The target is the nascent polypeptide-associated complex protein from the TACK group of archaea. Its site combines the N-terminal tail, a methionine-rich helix and the neighbouring strands.

Target sequence: MRKISPREAKRLMQRMGLSMSSIEVKEVILKTSSKEIVIENPEVAVLEVQGQKIFQITGGKISEKTIEGKITIPEEDIQLVAQQANVSLEEARAALEQTKGDLAQAILLLSQR

Starting binder: MKNMTLEEFKKIMEEELKDKEEEKRERAIELFEVAWQYLEDNFPGSPMKQSLARTLARVLIKNA

This is the structural model for those sequences.
């Protein structure tokens, strides 16, 4: 098989909707609803296929941070919401977590069907 | 960590795409071959080459 030049290969890949490259990255931060996952000094590649971009993250030092403002839900609030909305303690806890400890909003959320 | 050859990737792709139309199967494998040559030329000796190839094969199989 004859090798094609890097420029020819890149052009053909672009015509077919494929590109691949690496980027220099000091830090990747994945922000979720409850925490941040921090990856230090990973290897990062960008793959694009047919208009879809994919970031591939390999290696690095992984750590996690809890999102600032995480609340602790008192047991008495869970019991109150369960009583007021006539639901289980598990359902009351989930609603309070979704509403970040707001009793009125948790009860409202649970009273909707 | 086992490195796969181009021919090993192609065999896997042919099996995974055996129920697809021949034209679609052939096109997916051709694109992989072009990309493999690009990876050989631009990522020599990098462990990222194998992981990029695995990801690409997966995407081409899914999208075929």
């Amino acid at each position: 098989m004859r090798k094609i030049s890097p420029r020819e290969a890149k052009r053909l890949m672009q015509r077919m909707g494929l590109s691949m490259s690496s980027i220099e990255v000091k830090e990747v931060i994945l922000k979720t609803s409850s925490k941040e996952i921090v990856i230090e000094n990973p290897e990062v590649a960008v793959l694009e296929v047919q208009g879809q971009k994919i970031f591939q993250i390999t290696g690095g030092k992984i750590s996690e941070k809890t999102i600032e403002g995480k609340i602790t839900i008192p047991e008495e609030d869970i019991q109150l919401v369960a009583q007021q909305a006539n639901v289980s303690l598990e359902e009351a806890r989930a609603a309070l977590e979704q509403t970040k400890g707001d009793l009125a909003q948790a009860i409202l959320l649970l009273s909707q069907r | 960590m086992k490195n796969m050859t181009l021919e090993e990737f192609k065999k896997i792709m042919e099996e995974e795409l055996k129920d697809k139309e021949e034209e679609k199967r052939e096109r997916a494998i051709e694109l992989f071959e072009v990309a493999w040559q690009y990876l050989e030329d631009n990522f020599p000796g990098s462990p990222m080459k194998q992981s990029l190839a695995r990801t690409l094969a997966r995407v081409l199989i899914k999208n075929a």

Every structure and binding outcome here is computed rather than measured.

Step 1. Does Q37F/Y38D make this a weaker binder?

Result: Not weaker, just about equivalent in the prediction, so the starting design stays. In binder helix 2, Phe37 loses Gln37's contact with target Lys3. Asp38 keeps target Met13 but gives up Lys10 and Met20. The contacts do not explain why these losses are tolerated.

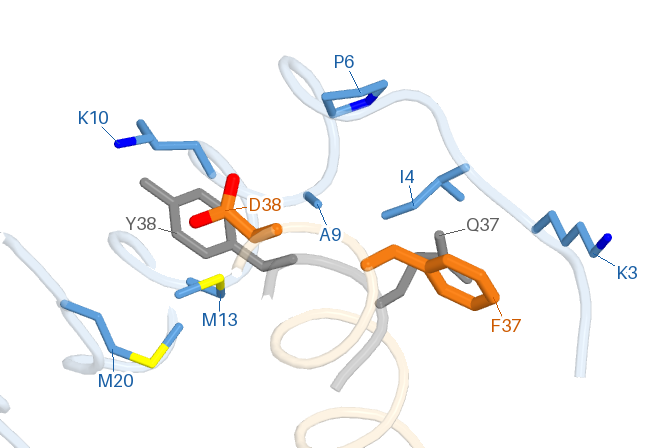
Q37F/Y38D near target Lys3, Lys10, Met13 and Met20, with old side chains gray, new ones orange and target residues blue. Dashes in these pictures mark polar contacts in a single prediction; the text goes by what most predictions agree on, which may be fewer bonds.

Step 2. Good or bad for binding: L31V/V34W/T55H?

Result: Predicted to be bad, and discarded. Binder Leu31 had touched target Met16 and Leu18, Val34 had met Leu12, and Thr55 had lain against Leu47 and Ile54 while hydrogen bonding to Gln56. The variant cannot be placed reliably, so crowding by the new rings is only a guess.

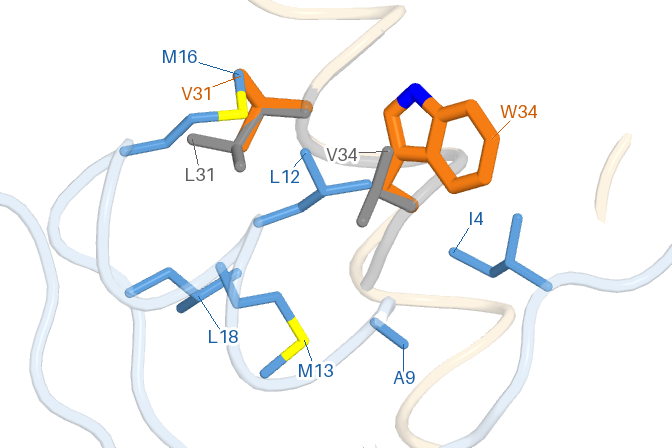
V34W and L31V laid onto the earlier pose, near target Leu12, Met16 and Leu18.

Step 3. Is V34I/F43W something I'd regret ordering?

Result: No, predicted binding improves greatly, and both changes carry forward. Binder Ile34 keeps target Leu12 and adds Met1 and Ala9. In the binder's loop, Trp43 keeps target Ser21 and Ser22, adds Ala45 and hydrogen bonds to Glu43. Binder Gln37 also gains hydrogen bonds to the target backbone at Arg2 and Ile4. The larger side chains probably fill spare room, though neither can be credited alone.

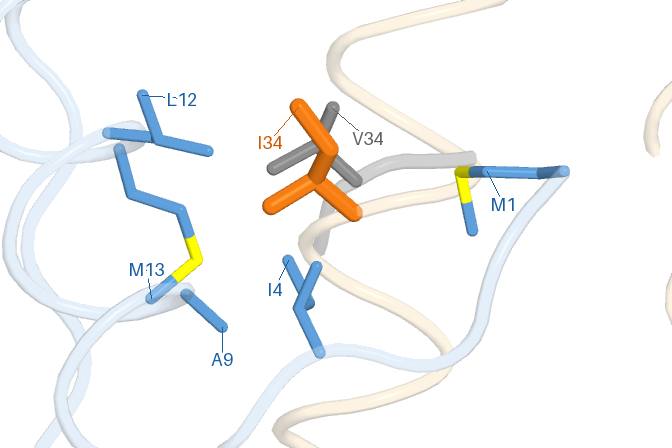
V34I near target Met1, Ala9 and Leu12.

Step 4. Might L52M/N63D weaken binding?

Result: Yes, it is predicted to be weaker than the best design so far. In binder helix 3, Met52 keeps target Ala45 but trades Gln56 for Met20, while Asp63 loses the hydrogen bond to target Gln50. Binder Tyr38 also loses a hydrogen bond to the target's Met20 backbone. The pair is dropped.

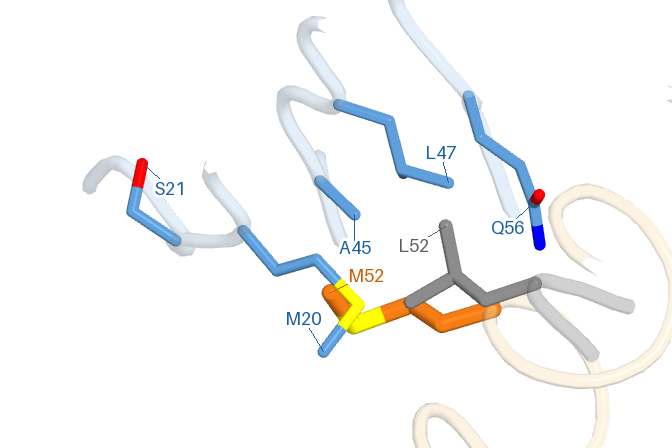
L52M near target Met20, Ala45 and Gln56.

Step 5. Good or bad for binding: S51A?

Result: Good, by prediction, and it joins the best design so far. In binder helix 3, Ser51 had hydrogen bonded to target Gln56, and Ala51 rests against it instead. Alanine favors helices and is easier to bury than serine, which may outweigh the lost bond.

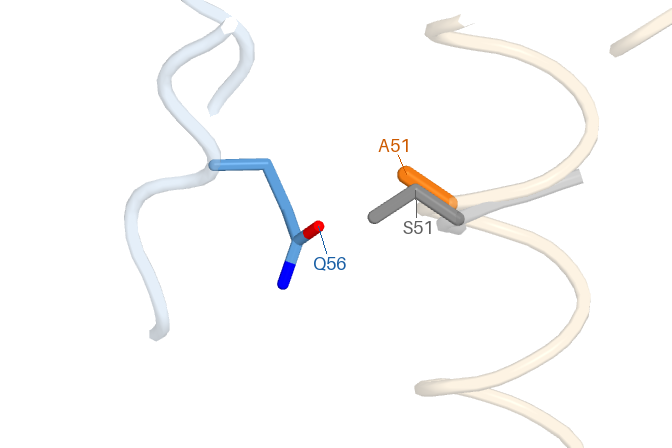
S51A beside target Gln56.

Step 6. Would I regret ordering N63Y?

Result: Probably; predicted binding gets much worse, so Asn63 stays. Near the binder's C-terminus, Tyr63 loses the hydrogen bond to target Gln50 and only grazes Gln52. A bulky ring may fit poorly at this polar edge.

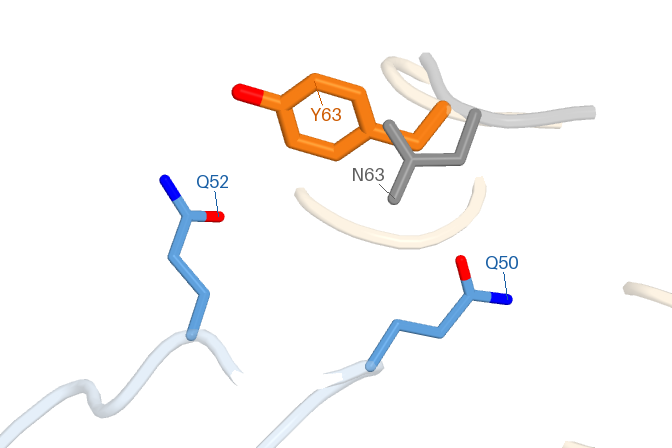
N63Y near target Gln50 and Gln52.

Step 7. Could you tell me whether N3D/E16R weakens the binder?

Result: Predicted binding is about the same, and the pair is not kept. Binder positions 3, in a loop, and 16, in helix 1, make no lasting target contact before or after.

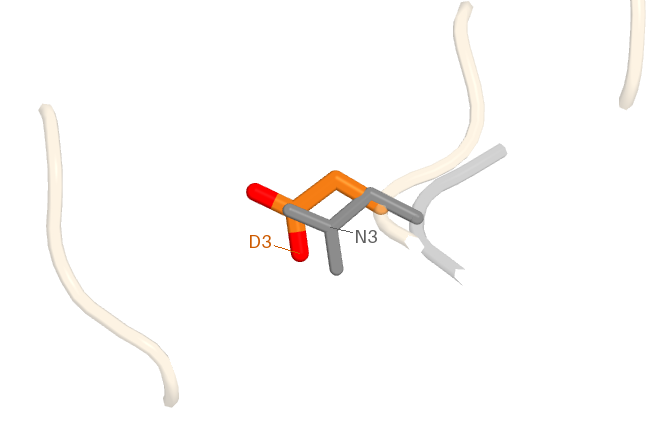
N3D, with no target residue close enough to draw.

Step 8. Good or bad for binding: L31V/S46N?

Result: Very bad in the prediction, and discarded. Binder Val31 keeps target Met16 but loses Met13 and Leu18, and loop residue Asn46 loses Ser46's hydrogen bond to target Glu43. Binder Gln37 and Tyr38 also lose their bonds to the target backbone, a wider loosening that may matter more than either local loss.

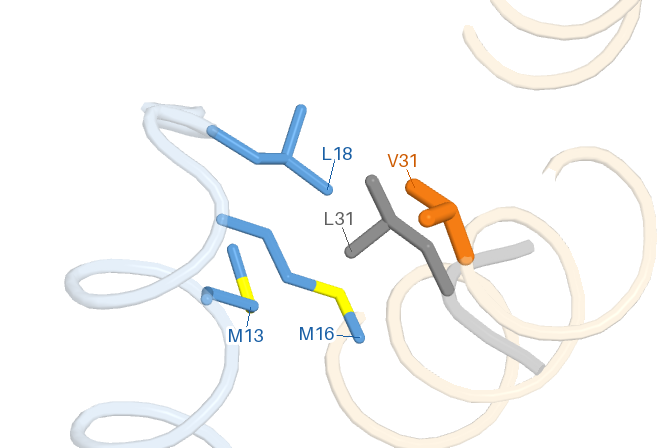
L31V near target Met13, Met16 and Leu18.

Step 9. Is N3D/E21P/L39M an order I'd regret?

Result: Probably; modelled binding falls sharply, and none is kept. Binder loop positions 3 and 21 stay off the target. Met39 touches target Met20 as Leu39 did, but binder Tyr38 loses its backbone bond there, and binder Met48 leaves target Val44 and Gln56. Either the flexible methionine or the proline could be shifting the helices.

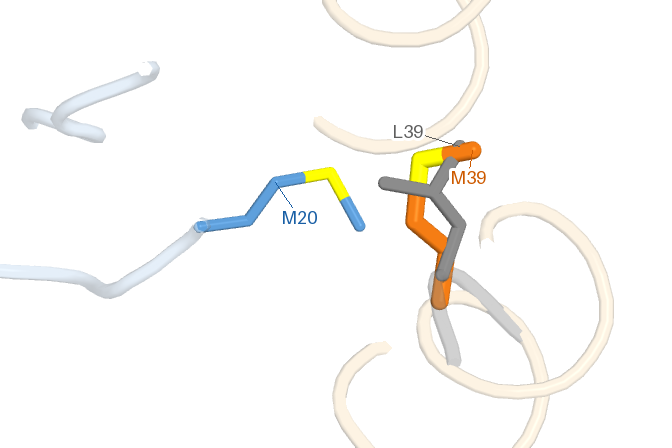
L39M beside target Met20.

Step 10. Does L31I/Y38A/A51E make a weaker binder?

Result: Yes, far weaker as computed, so it is dropped. Binder Ile31 retains only target Met16, and Ala38 only Met13, without the ring or hydroxyl that reached Lys10 and Met20. Binder Glu51 still touches target Gln56 but brings a charge where alanine had helped. The costs cannot be separated.

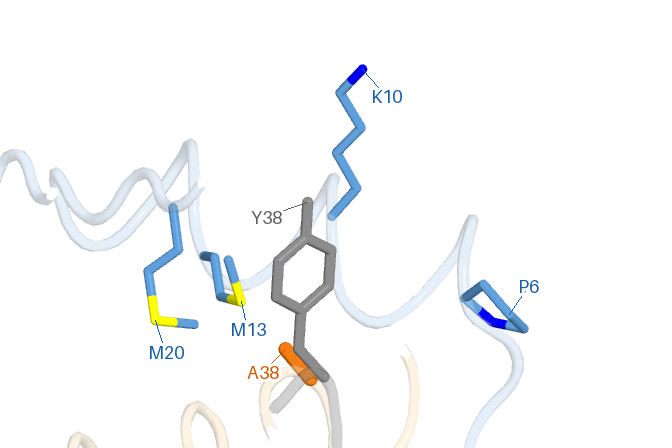
Y38A near target Lys10, Met13 and Met20.

Step 11. Good or bad for binding: E30Q/E33Q?

Result: Neither, by prediction, and the best design so far stands. In binder helix 2, position 30 stays off the target and position 33 touches target Met1 with or without its charge. Binder Gln37 loses its bond to target Arg2 at no evident cost.

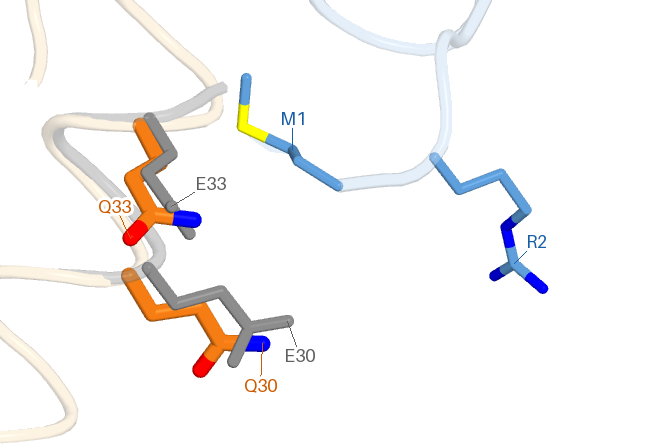
E30Q/E33Q with target Met1 and Arg2.

Step 12. Would I be sorry to order E30Q/W43H?

Result: Probably; expected binding is much worse, and the pair is dropped. Binder Trp43 by now covers target Met20, Ser21 and Ser22, whereas His43 just brushes Ser22. Binder Gln37, Tyr38 and Ser46 also shed hydrogen bonds. Since E30Q is tolerated in step 11, the smaller ring is the likely cause.

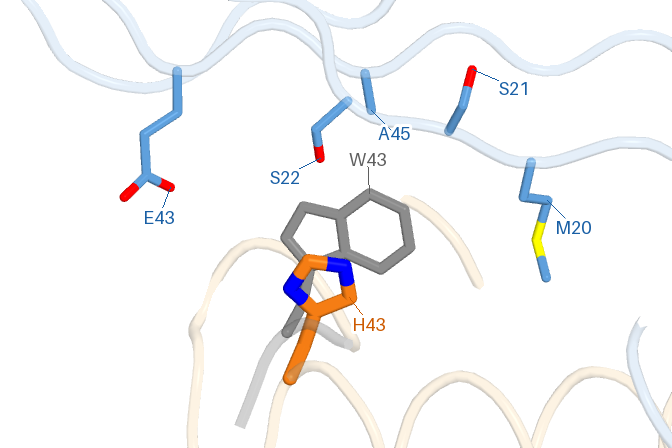
W43H near target Met20, Ser21 and Ser22.

Step 13. Might A35Y/Y38L weaken binding?

Result: Yes, greatly in the prediction, so neither stays. Binder Tyr35 presses on target Met13 and Met20, which Ala35 hardly reached, but Leu38 holds none of Tyr38's contacts. Binder Ile34 also leaves target Leu12 and Met13. The added bulk may wedge helix 2 away.

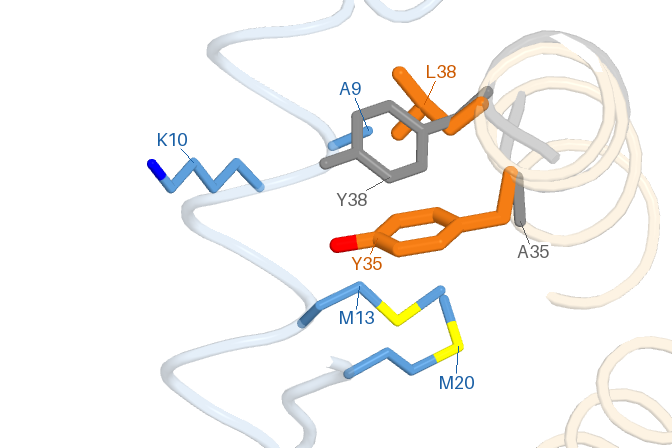
A35Y/Y38L near target Met13 and Met20, with the old binder laid onto the new pose.

Step 14. Good or bad for binding: Y38F/L39H/L56Q?

Result: Predicted to be very bad, and discarded. The binder loses Tyr38's hydroxyl, and polar side chains replace the leucines that met target Met20 and Leu18. That plausibly suits this oily patch poorly, but no dependable pose is available to check.

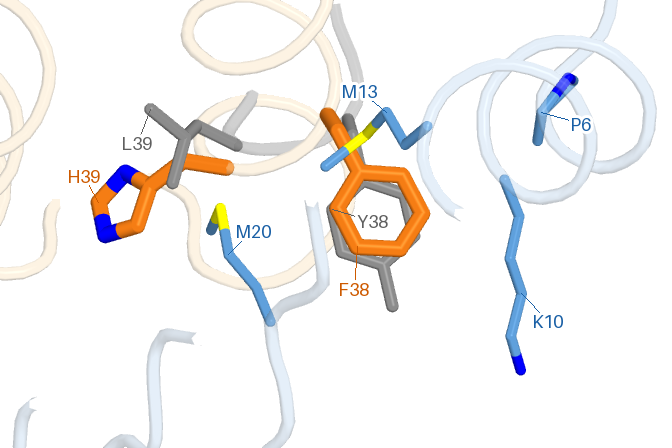
Y38F and L39H near target Lys10, Met13 and Met20.

Step 15. Is Q37F/L39W something I'd regret ordering?

Result: Probably; predicted binding is far worse, and neither is kept. Phenylalanine cannot make binder Gln37's hydrogen bonds to target Arg2 and Ile4, and tryptophan may be too large where Leu39 met target Met20. The variant's placement is uncertain, so both explanations are tentative.

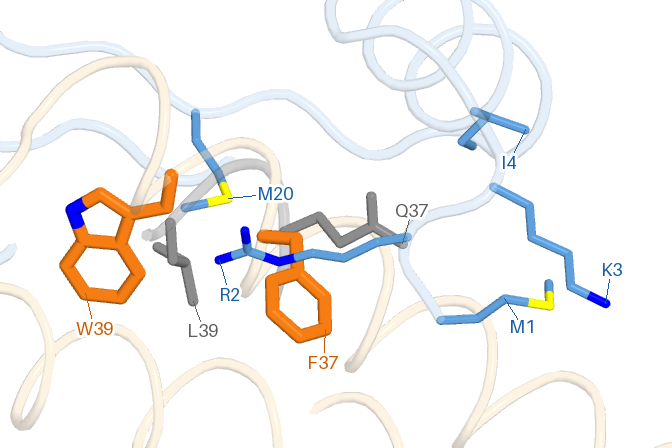
Q37F/L39W near target Arg2, Ile4 and Met20.

Step 16. Does N3D alone make a weaker binder?

Result: Not weaker, just about equivalent as modelled, so Asn3 stays. Neither side chain at this binder loop position engages the target steadily, which suggests that the other changes cause the decline in step 9.

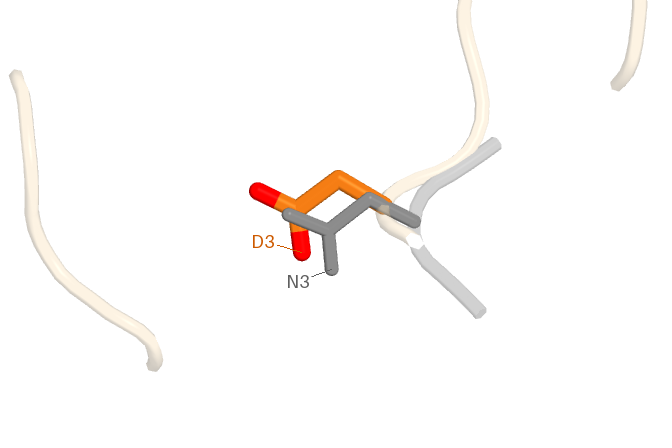
N3D, with no target residue within drawing range.

Step 17. Good or bad for binding: W43E/V59S?

Result: Very bad as computed, and dropped. The binder's new glutamate only skims target Ser22 and may be repelled by the target's own Glu43. Binder Ser59 still touches target Val49. The same hydrogen bonds vanish as in step 12, and a new salt bridge from binder Asp41 to target Lys3 does not compensate.

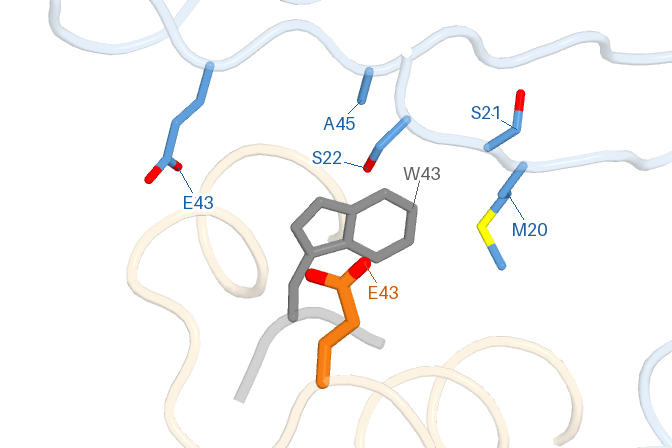
W43E near target Met20, Ser22 and Glu43.

Step 18. Would I regret ordering K49M?

Result: Not really; predicted binding is about unchanged, and Lys49 stays. This position in binder helix 3 has no stable target contact either way. Binder Ser46 loses its hydrogen bond to target Glu43, so that bond seems dispensable.

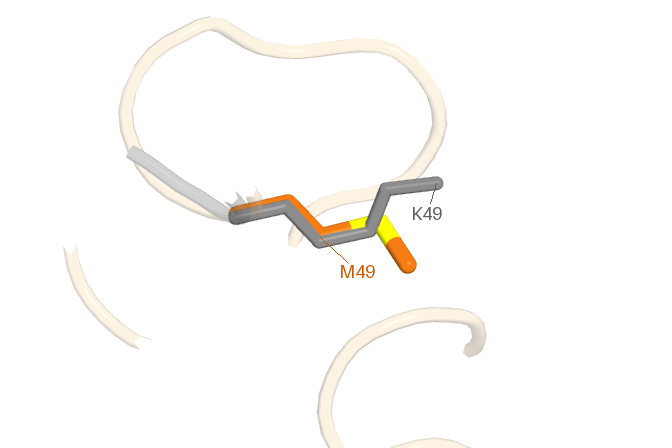
K49M, with no target residue near enough to show.

Step 19. Could you tell me whether L31A/D41S/S46K weakens the binder?

Result: It is predicted to be stronger, in fact, and all three changes are kept. Binder Lys46 forms a salt bridge with target Glu43 in place of serine's hydrogen bond. Binder Ser41 touches target Pro6 as Asp41 did, Ala31 keeps only target Met16, and Leu52 gains target Met20. The charge pair is a plausible source of the gain, but no variant isolates it.

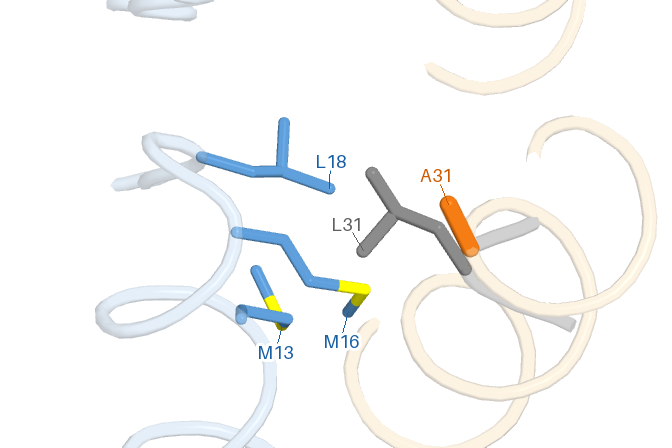
L31A near target Met13, Met16 and Leu18.

The best design overall carries L31A/V34I/D41S/F43W/S46K/A51 in place of the starting residues at those positions, with a confidently modelled interface and far better predicted binding than the start.

Final binder: MKNMTLEEFKKIMEEELKDKEEEKRERAIEAFEIAWQYLESNWPGKPMKQALARTLARVLIKNA

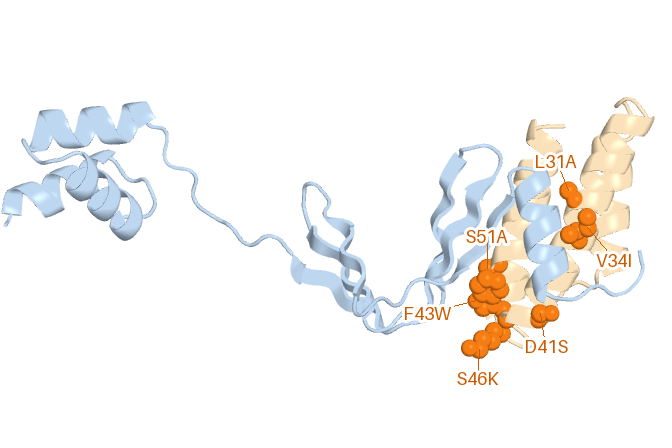
The final complex, with the target pale blue, the binder pale orange and side chains that differ from the start as orange spheres.

The predictions favor a hydrophobic binder face edged with polar partners. On helix 2, that means Ile34 against target Ala9 and Leu12, Gln37 bonding to the backbone of the target's tail, and Tyr38 and Leu39 on target Met20. Tyr38's backbone bond disappears in many poorer variants, although the starting design tolerates replacing Gln37 and Tyr38. In the loop, they favor a large aromatic at 43 and, less certainly, a positive charge at 46 facing target Glu43. On helix 3, Ala51 is preferred to serine, while Met48, Leu52, Thr55, Leu56 and Val59 cover the target's strands. Binder position 31 can be small.

The predictions disfavor tyrosine at binder position 63 and, on evidence from combined changes, smaller polar residues at 43, bulk at 35, and replacing Tyr38 or Leu39 in the improved interface. Changes at binder positions 3, 16, 30, 33 and 49 make little predicted difference.